# Redesigning a minibinder for a Deinococcus helix-turn-helix domain protein

The target is a helix-turn-helix domain protein from Deinococcus.

Target sequence: MKKITAVSAGEGYTLHLTFEDGVRVHADISRLMERPGVFAPLQDRAYFEGVRCGPRGRSVTWEDGQDLDPDVFYMEDTDPRKPTNIRTLSRTAPRANPLSEQLRELVAASGESQAEIARRAGMPQQSLSRLLDPDYTGHSWSSVERVAQALGREIKVEFQPLKTGTHS

Starting binder sequence: SLREFVEELRREMEERGWLKRNKQMVYALRRAEMASSREEILRQFQEDERLLSGELKELFREAVEIIKRRMA

Folding the sequences together gives this model.
Amino acid sequence: MKKITAVSAGEGYTLHLTFEDGVRVHADISRLMERPGVFAPLQDRAYFEGVRCGPRGRSVTWEDGQDLDPDVFYMEDTDPRKPTNIRTLSRTAPRANPLSEQLRELVAASGESQAEIARRAGMPQQSLSRLLDPDYTGHSWSSVERVAQALGREIKVEFQPLKTGTHS
Amino acid sequence: SLREFVEELRREMEERGWLKRNKQMVYALRRAEMASSREEILRQFQEDERLLSGELKELFREAVEIIKRRMA
Repeated sequence: MKKITAVSAGEGYTLHLTFEDGVRVHADISRLMERPGVFAPLQDRAYFEGVRCGPRGRSVTWEDGQDLDPDVFYMEDTDPRKPTNIRTLSRTAPRANPLSEQLRELVAASGESQAEIARRAGMPQQSLSRLLDPDYTGHSWSSVERVAQALGREIKVEFQPLKTGTHS
Repeated sequence: SLREFVEELRREMEERGWLKRNKQMVYALRRAEMASSREEILRQFQEDERLLSGELKELFREAVEIIKRRMA
């Protein structure tokens, strides 16, 4: 069961959700209100805008108890278990360690096994597996460089400014 | 008949006190009264079960089982 930390009403009948793991979802639920049934009262815009997180983030809740299960929003539209009347407009995954993420993408794109890549990079396979771990923060330049070379890549580093307030 | 099927569901839900305590179940039953088939009614309740959470989810899970039993 996925828990939410925030929910708000967007334009039309869209919901903006943030989950505990940092995933953000914008979803259209207008189809829930097209017929009589449990969700028909949501057609009232002022009522719809009263959406809130339920206790412990276990529901998307309105005043009269239309408690939606957050899992139906977390599911991608390709999941056959997902109700068809919940449509994802956007889904932004939390950023894992960006170095691990980029290395995983390169490894996946190569089509080679981790064992082959690790051997060419001169490291144990478990060392390569650690560099790919999204929670790992101990990357050394030399280890990353060896993996990049094994994949036929050069490392390019770019820093981008942080968004700053008026004092900058 | 479909009408008799829905009336039996309503009676079972009334006997359990579900309609007095849960306006969501009243709304769901009203939708079921407009359905074209027993299979559509089952799909409607299964959809609601998947969408709902907490005690309502459990209640609609129980309603789905009643519907399945009555379809057999």

All structures and binding effects described here come from computer predictions, not laboratory tests.

## Round 1: K23N+E47H+D48I

Compared with the starting design, does K23N+E47H+D48I improve binding? Prediction: no, binding declines sharply.

The variant cannot be placed reliably on the target. Binder E47 and D48 originally only graze the target, but K23 forms a salt bridge with target D64. Neutral asparagine cannot keep that charge pairing, which may contribute. The starting design stays.

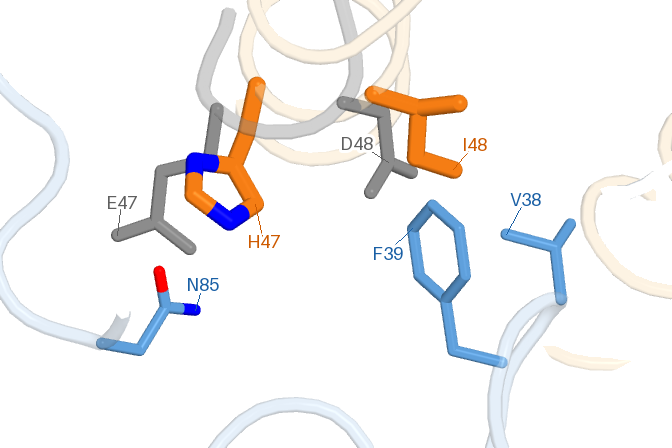
E47H and D48I near target V38, F39 and N85, with old side chains gray, new ones orange and target residues blue. Throughout, dashed lines are the polar contacts of just the one model drawn; the text counts only contacts that most of the models share.

## Round 2: D48W+S53H

Is D48W+S53H a gain-of-binding variant? Prediction: yes, it gains binding.

In binder helix 3, W48 lies against target G37, V38 and F39, a greasy patch that aspartate hardly reached and that plausibly suits a broad aromatic ring. In the following loop, H53 keeps serine's contacts with target D67 and D69 in part, and adds R58 and S59. Both replacements carry forward, their separate contributions unresolved.

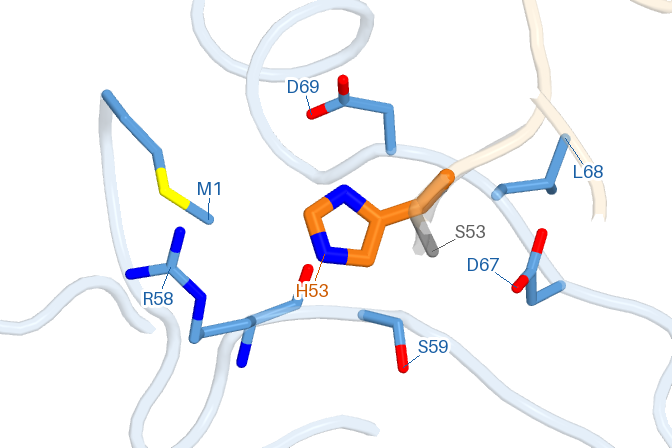
S53H beside target R58, S59, D67 and D69.

## Round 3: A28S+E40R+R50K

How does A28S+E40R+R50K affect binding? Prediction: very unfavourably.

No trustworthy pose emerges. Beforehand, binder A28 skims target G37 and V38, E40 skims target R35, and R50 rests on target P83. R40 might repel R35, but that is a guess. None is kept.

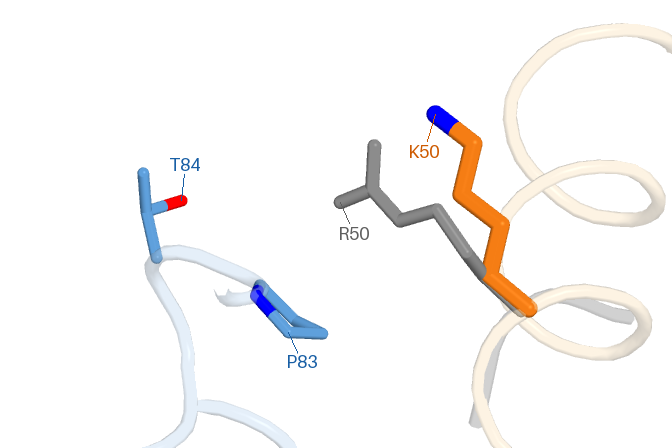
R50K near target P83 and T84, with the variant laid onto the earlier design's pose.

## Round 4: R31F+L52M

Does R31F+L52M weaken or strengthen binding? Prediction: it strengthens it.

Binder R31, in helix 2, holds a positive charge close to target R35. Phenylalanine removes that likely repulsion and settles against R35 and P36. In the binder's loop, M52 touches target V38 and F39, where leucine touched F39 and D67. The pair joins the best design so far.

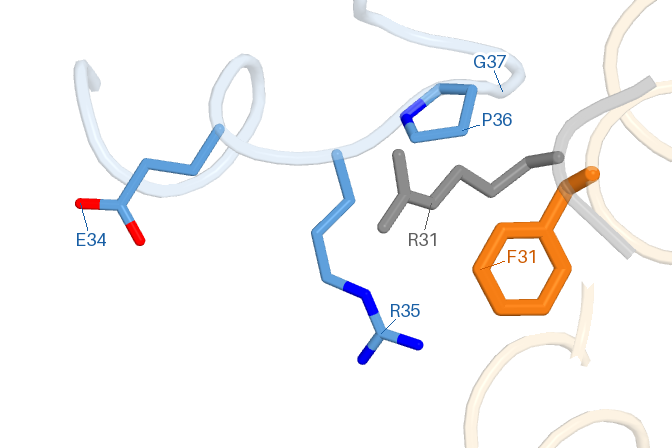
R31F beside target R35, P36 and G37.

## Round 5: Y27E+L51N+L56A

Does Y27E+L51N+L56A improve on the best design so far? Prediction: no, binding falls steeply.

The modelled placement becomes uncertain. Binder L51 had nestled among target L32, L68, P83 and I86, and Y27 had covered target G37, V38 and P41, while L56 contributed little contact. Polar side chains probably fit those nonpolar surfaces poorly. The variant is dropped.

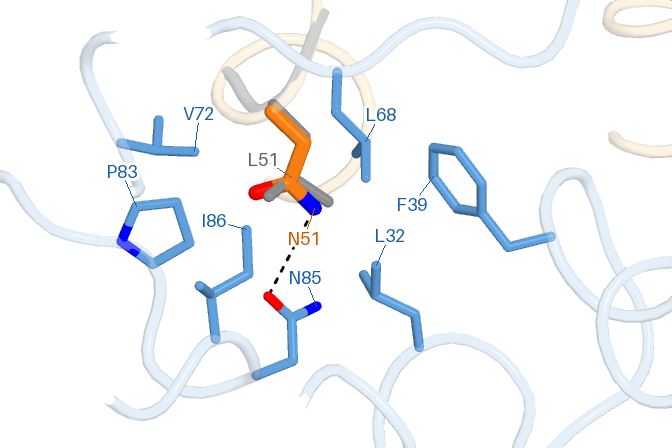
L51N among target L32, F39, L68, P83 and I86.

## Round 6: H53S

Should H53S count as a gain of binding? Prediction: yes, binding increases.

Restoring the binder's serine gives up histidine's contacts with target M1 and S59. It keeps the hydrogen bond to target R58's backbone and bonds to D67 through both backbone and side chain. A small hydroxyl seems to fit this polar site better than a ring. Serine stays, which also suggests that W48 drove the gain in round 2.

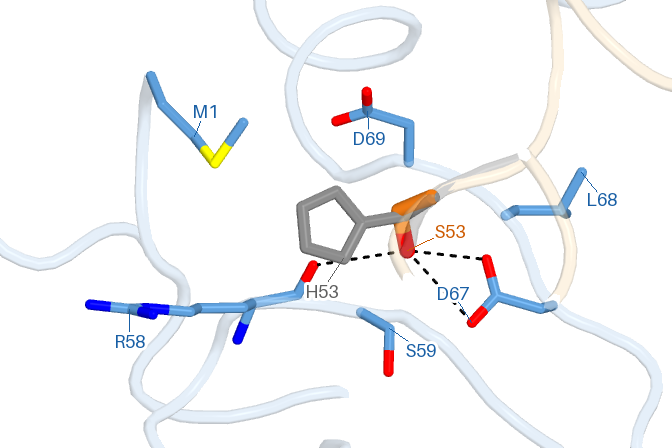
H53S beside target M1, R58, S59, D67 and D69.

## Round 7: Q24L+Y27M+L56K

What is the effect of Q24L+Y27M+L56K? Prediction: neutral, with binding essentially unaltered.

In binder helix 2, L24 loses glutamine's hydrogen bond to target D64's backbone, and M27 trades target G37 for V38 while keeping P41. In helix 4, K56 gains a hydrogen bond to target G65's backbone. These exchanges may cancel, and none is adopted here.

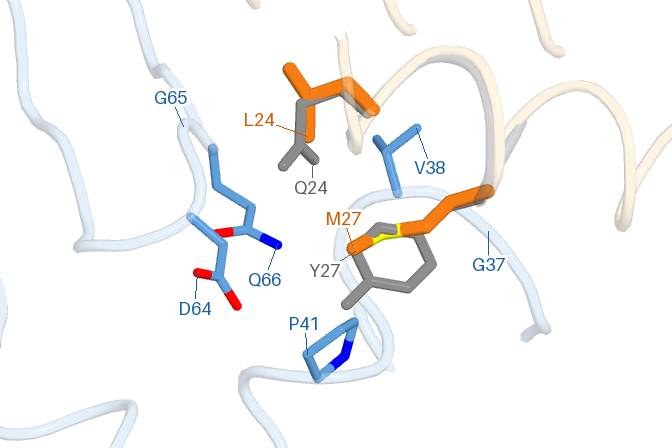
Q24L and Y27M near target G37, V38, P41, D64, G65 and Q66.

## Round 8: F5Y+K57R

Does F5Y+K57R strengthen or weaken binding? Prediction: neither, it holds steady.

Binder position 5 makes no lasting target contact with either residue. R57 forms a salt bridge with target D69 that lysine lacks in the best design so far, but an added charge pair need not pay off, perhaps because water competes for it. Both are left behind.

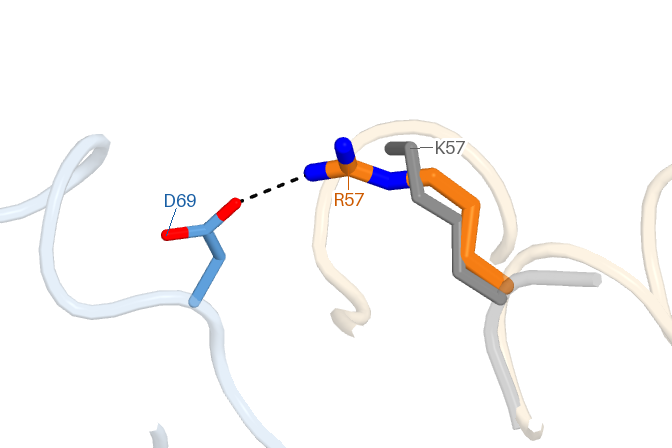
K57R near target D69.

## Round 9: Y27R+F31L+R50Q

Is binding improved by Y27R+F31L+R50Q? Prediction: no, it declines a great deal.

Binder R27 gains a salt bridge with target D64, L31 still meets target P36, and Q50 hydrogen-bonds to target R81's backbone. However, binder K23, M34 and F60 lose close contact with target D64, P36 and V38, respectively. The new polar bonds apparently cannot offset the looser fit, and the variant is discarded.

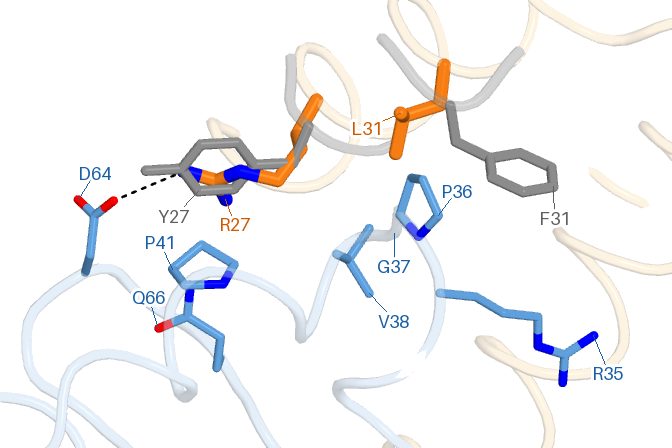
Y27R and F31L near target P36, G37, V38, P41 and D64.

## Round 10: E47S+W48L+R50L

Does E47S+W48L+R50L gain binding? Prediction: no, it loses heavily.

All three sit in binder helix 3. S47 loses glutamate's hydrogen bond to target N85, and L48 reaches only V38 of the patch that tryptophan spanned. Although L50 leans on target P83, binder Y27 slips off G37 and P41. Reduced coverage is a plausible cause. Nothing carries forward.

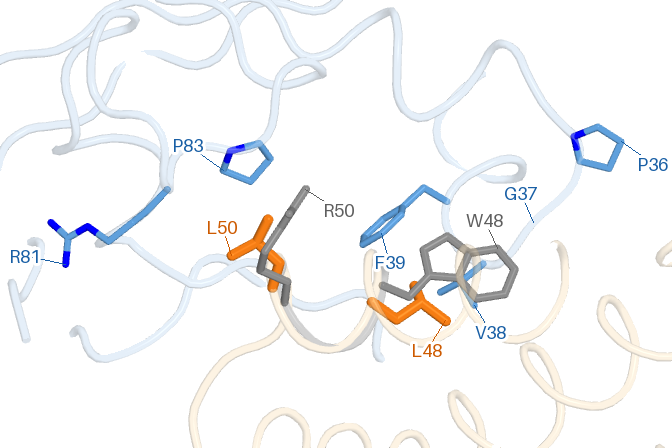
W48L and R50L near target G37, V38, F39, R81 and P83.

## Round 11: Y27M

How does Y27M alone affect binding? Prediction: neutrally, with no clear change.

Methionine sits against target G37 and P41 just as the binder's tyrosine does, suggesting that this position needs nonpolar bulk but not necessarily a ring. Tyrosine remains.

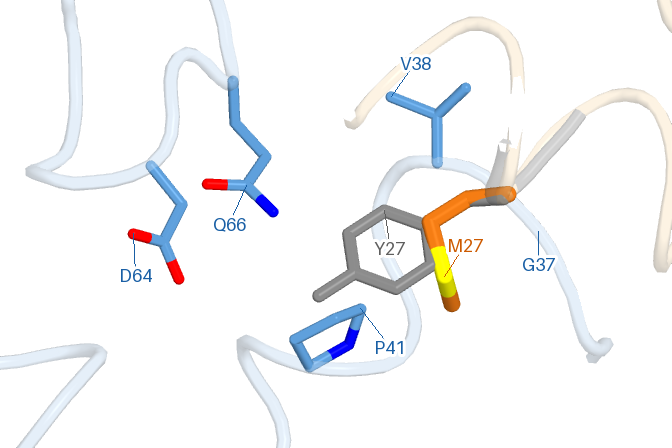
Y27M beside target G37, V38 and P41.

## Round 12: Q24L+E62R

Does Q24L+E62R weaken or strengthen binding? Prediction: neither, it stays level.

Binder L24 preserves glutamine's contacts with target V38, G65 and Q66, so the lost hydrogen bond to D64's backbone looks dispensable. Binder position 62 has no stable target contact either way. The best design so far is unchanged.

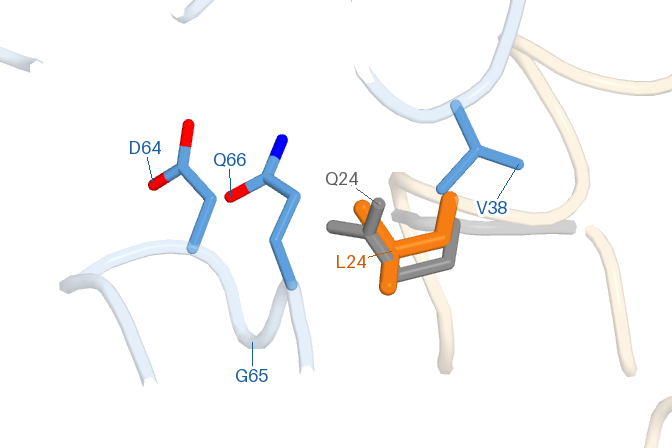
Q24L beside target V38, D64, G65 and Q66.

## Round 13: Q24L+R43E+L56K

Does Q24L+R43E+L56K bind better than the best design so far? Prediction: yes, binding improves.

Binder L24 rests on target G65 and Q66. K56 reaches further than leucine, hydrogen-bonding to G65's backbone and lying along D67, while binder Y27 gains a hydrogen bond to target D64.

Round 7 paired L24 and K56 with M27, which cannot make that bond, and showed no predicted gain. Yet R43E is also new here and makes no steady target contact, so the cause remains open. All three are kept.

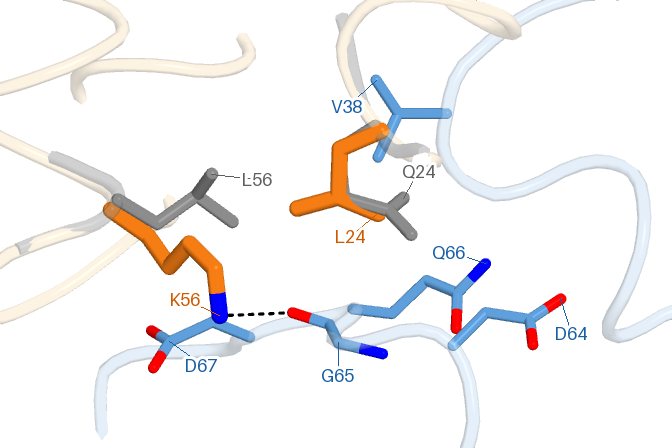
Q24L and L56K near target D64, G65, Q66 and D67.

## Round 14: L24K+Y27I+E40D

Is L24K+Y27I+E40D a gain-of-binding variant? Prediction: no, it loses a lot of binding.

Binder K24 forms a salt bridge with target D67, and other charge pairs appear nearby, but binder K23 loses its bridge to target D64. I27 gives up tyrosine's hold on target P41 and D64, and D40 loses a faint touch on target R35. Releasing D64 may outweigh the new pairs. The variant is set aside.

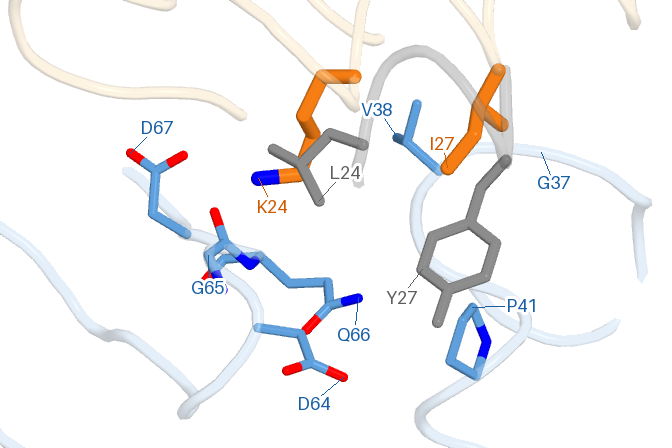
L24K and Y27I near target V38, P41, D64, G65 and D67.

## Round 15: K23Y+Q44W

What does K23Y+Q44W do to binding? Prediction: binding suffers badly.

Binder Y23 only brushes target D64, where lysine made a salt bridge, and Y27's hydrogen bond to D64 disappears too. In binder helix 3, W44 loses glutamine's hydrogen bond to target R35. Both rings appear to sacrifice a polar partner for little packing, and neither is kept.

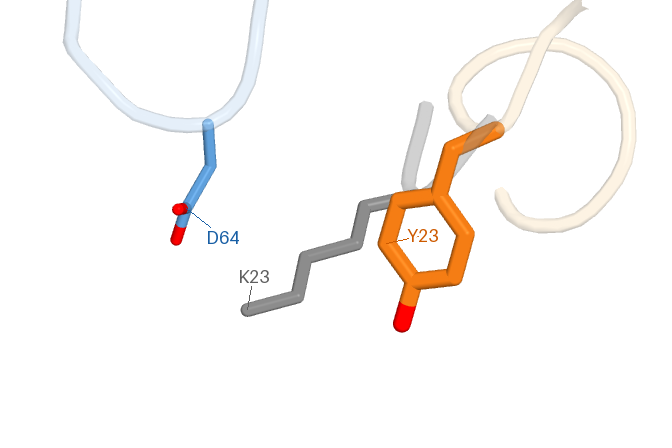
K23Y beside target D64.

## Round 16: L51I+S53E

Does L51I+S53E strengthen or weaken binding? Prediction: it weakens it greatly.

Binder I51 keeps the backbone hydrogen bond with target D69 and picks up F39, but loses L32 and I86, perhaps because it branches closer to the backbone. E53 loses serine's bond to target R58 and brings a negative charge near D69. Either could be costly, and both are rejected.

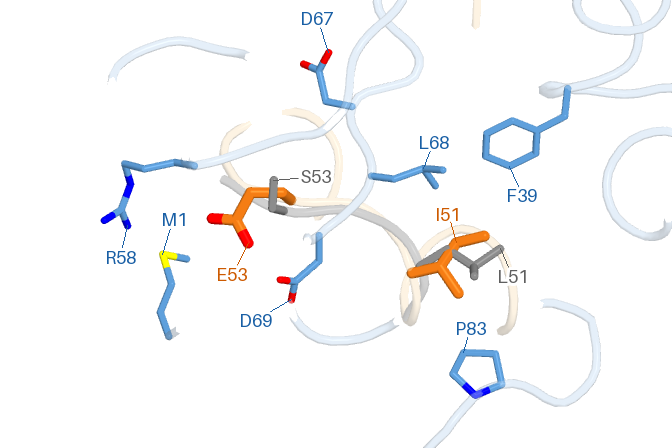
L51I and S53E near target F39, R58, D67, L68, D69 and P83.

## The final design

The best design overall comes from round 13 and carries Q24L+R31F+R43E+D48W+L52M+L56K. It is predicted to bind far better than the start, with a confidently modelled interface.

Final binder sequence: SLREFVEELRREMEERGWLKRNKLMVYALRFAEMASSREEILEQFQEWERLMSGEKKELFREAVEIIKRRMA

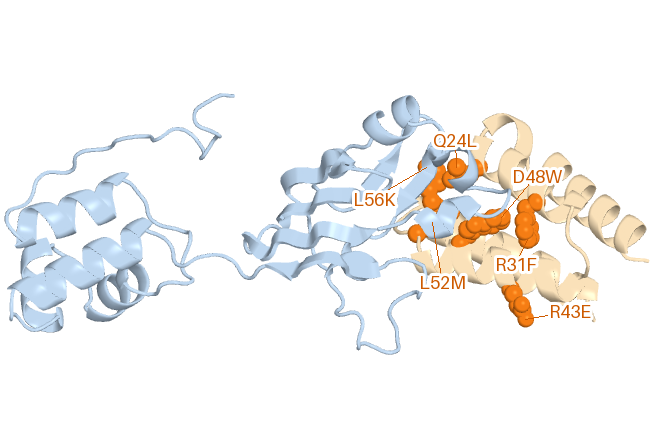
The final complex, with the target pale blue, the binder pale orange and side chains that differ from the start as orange spheres.

## What this target wants

The predictions favor broad nonpolar coverage of the target's P36 to P41 stretch. Binder W48 spans G37, V38 and F39, supported by F31 and M34 on P36, and M52 and F60 on V38. Position 27 tolerates tyrosine or methionine, and leucine at 51 fills the site lined by target L32, L68, P83 and I86.

Around this core, they favor well-placed polar groups: binder K23 pairing with target D64, a small serine at 53 bonding to R58 and D67, and K56 reaching G65's backbone. Binder Q44 and E47 add hydrogen bonds to target R35 and N85.

They argue against shrinking W48, replacing L51, giving up the D64 salt bridge, or placing like charges beside target R35 or D69, though these lessons come from combined replacements. Extra salt bridges are no guarantee of better predicted binding, especially when existing contacts are lost along the way.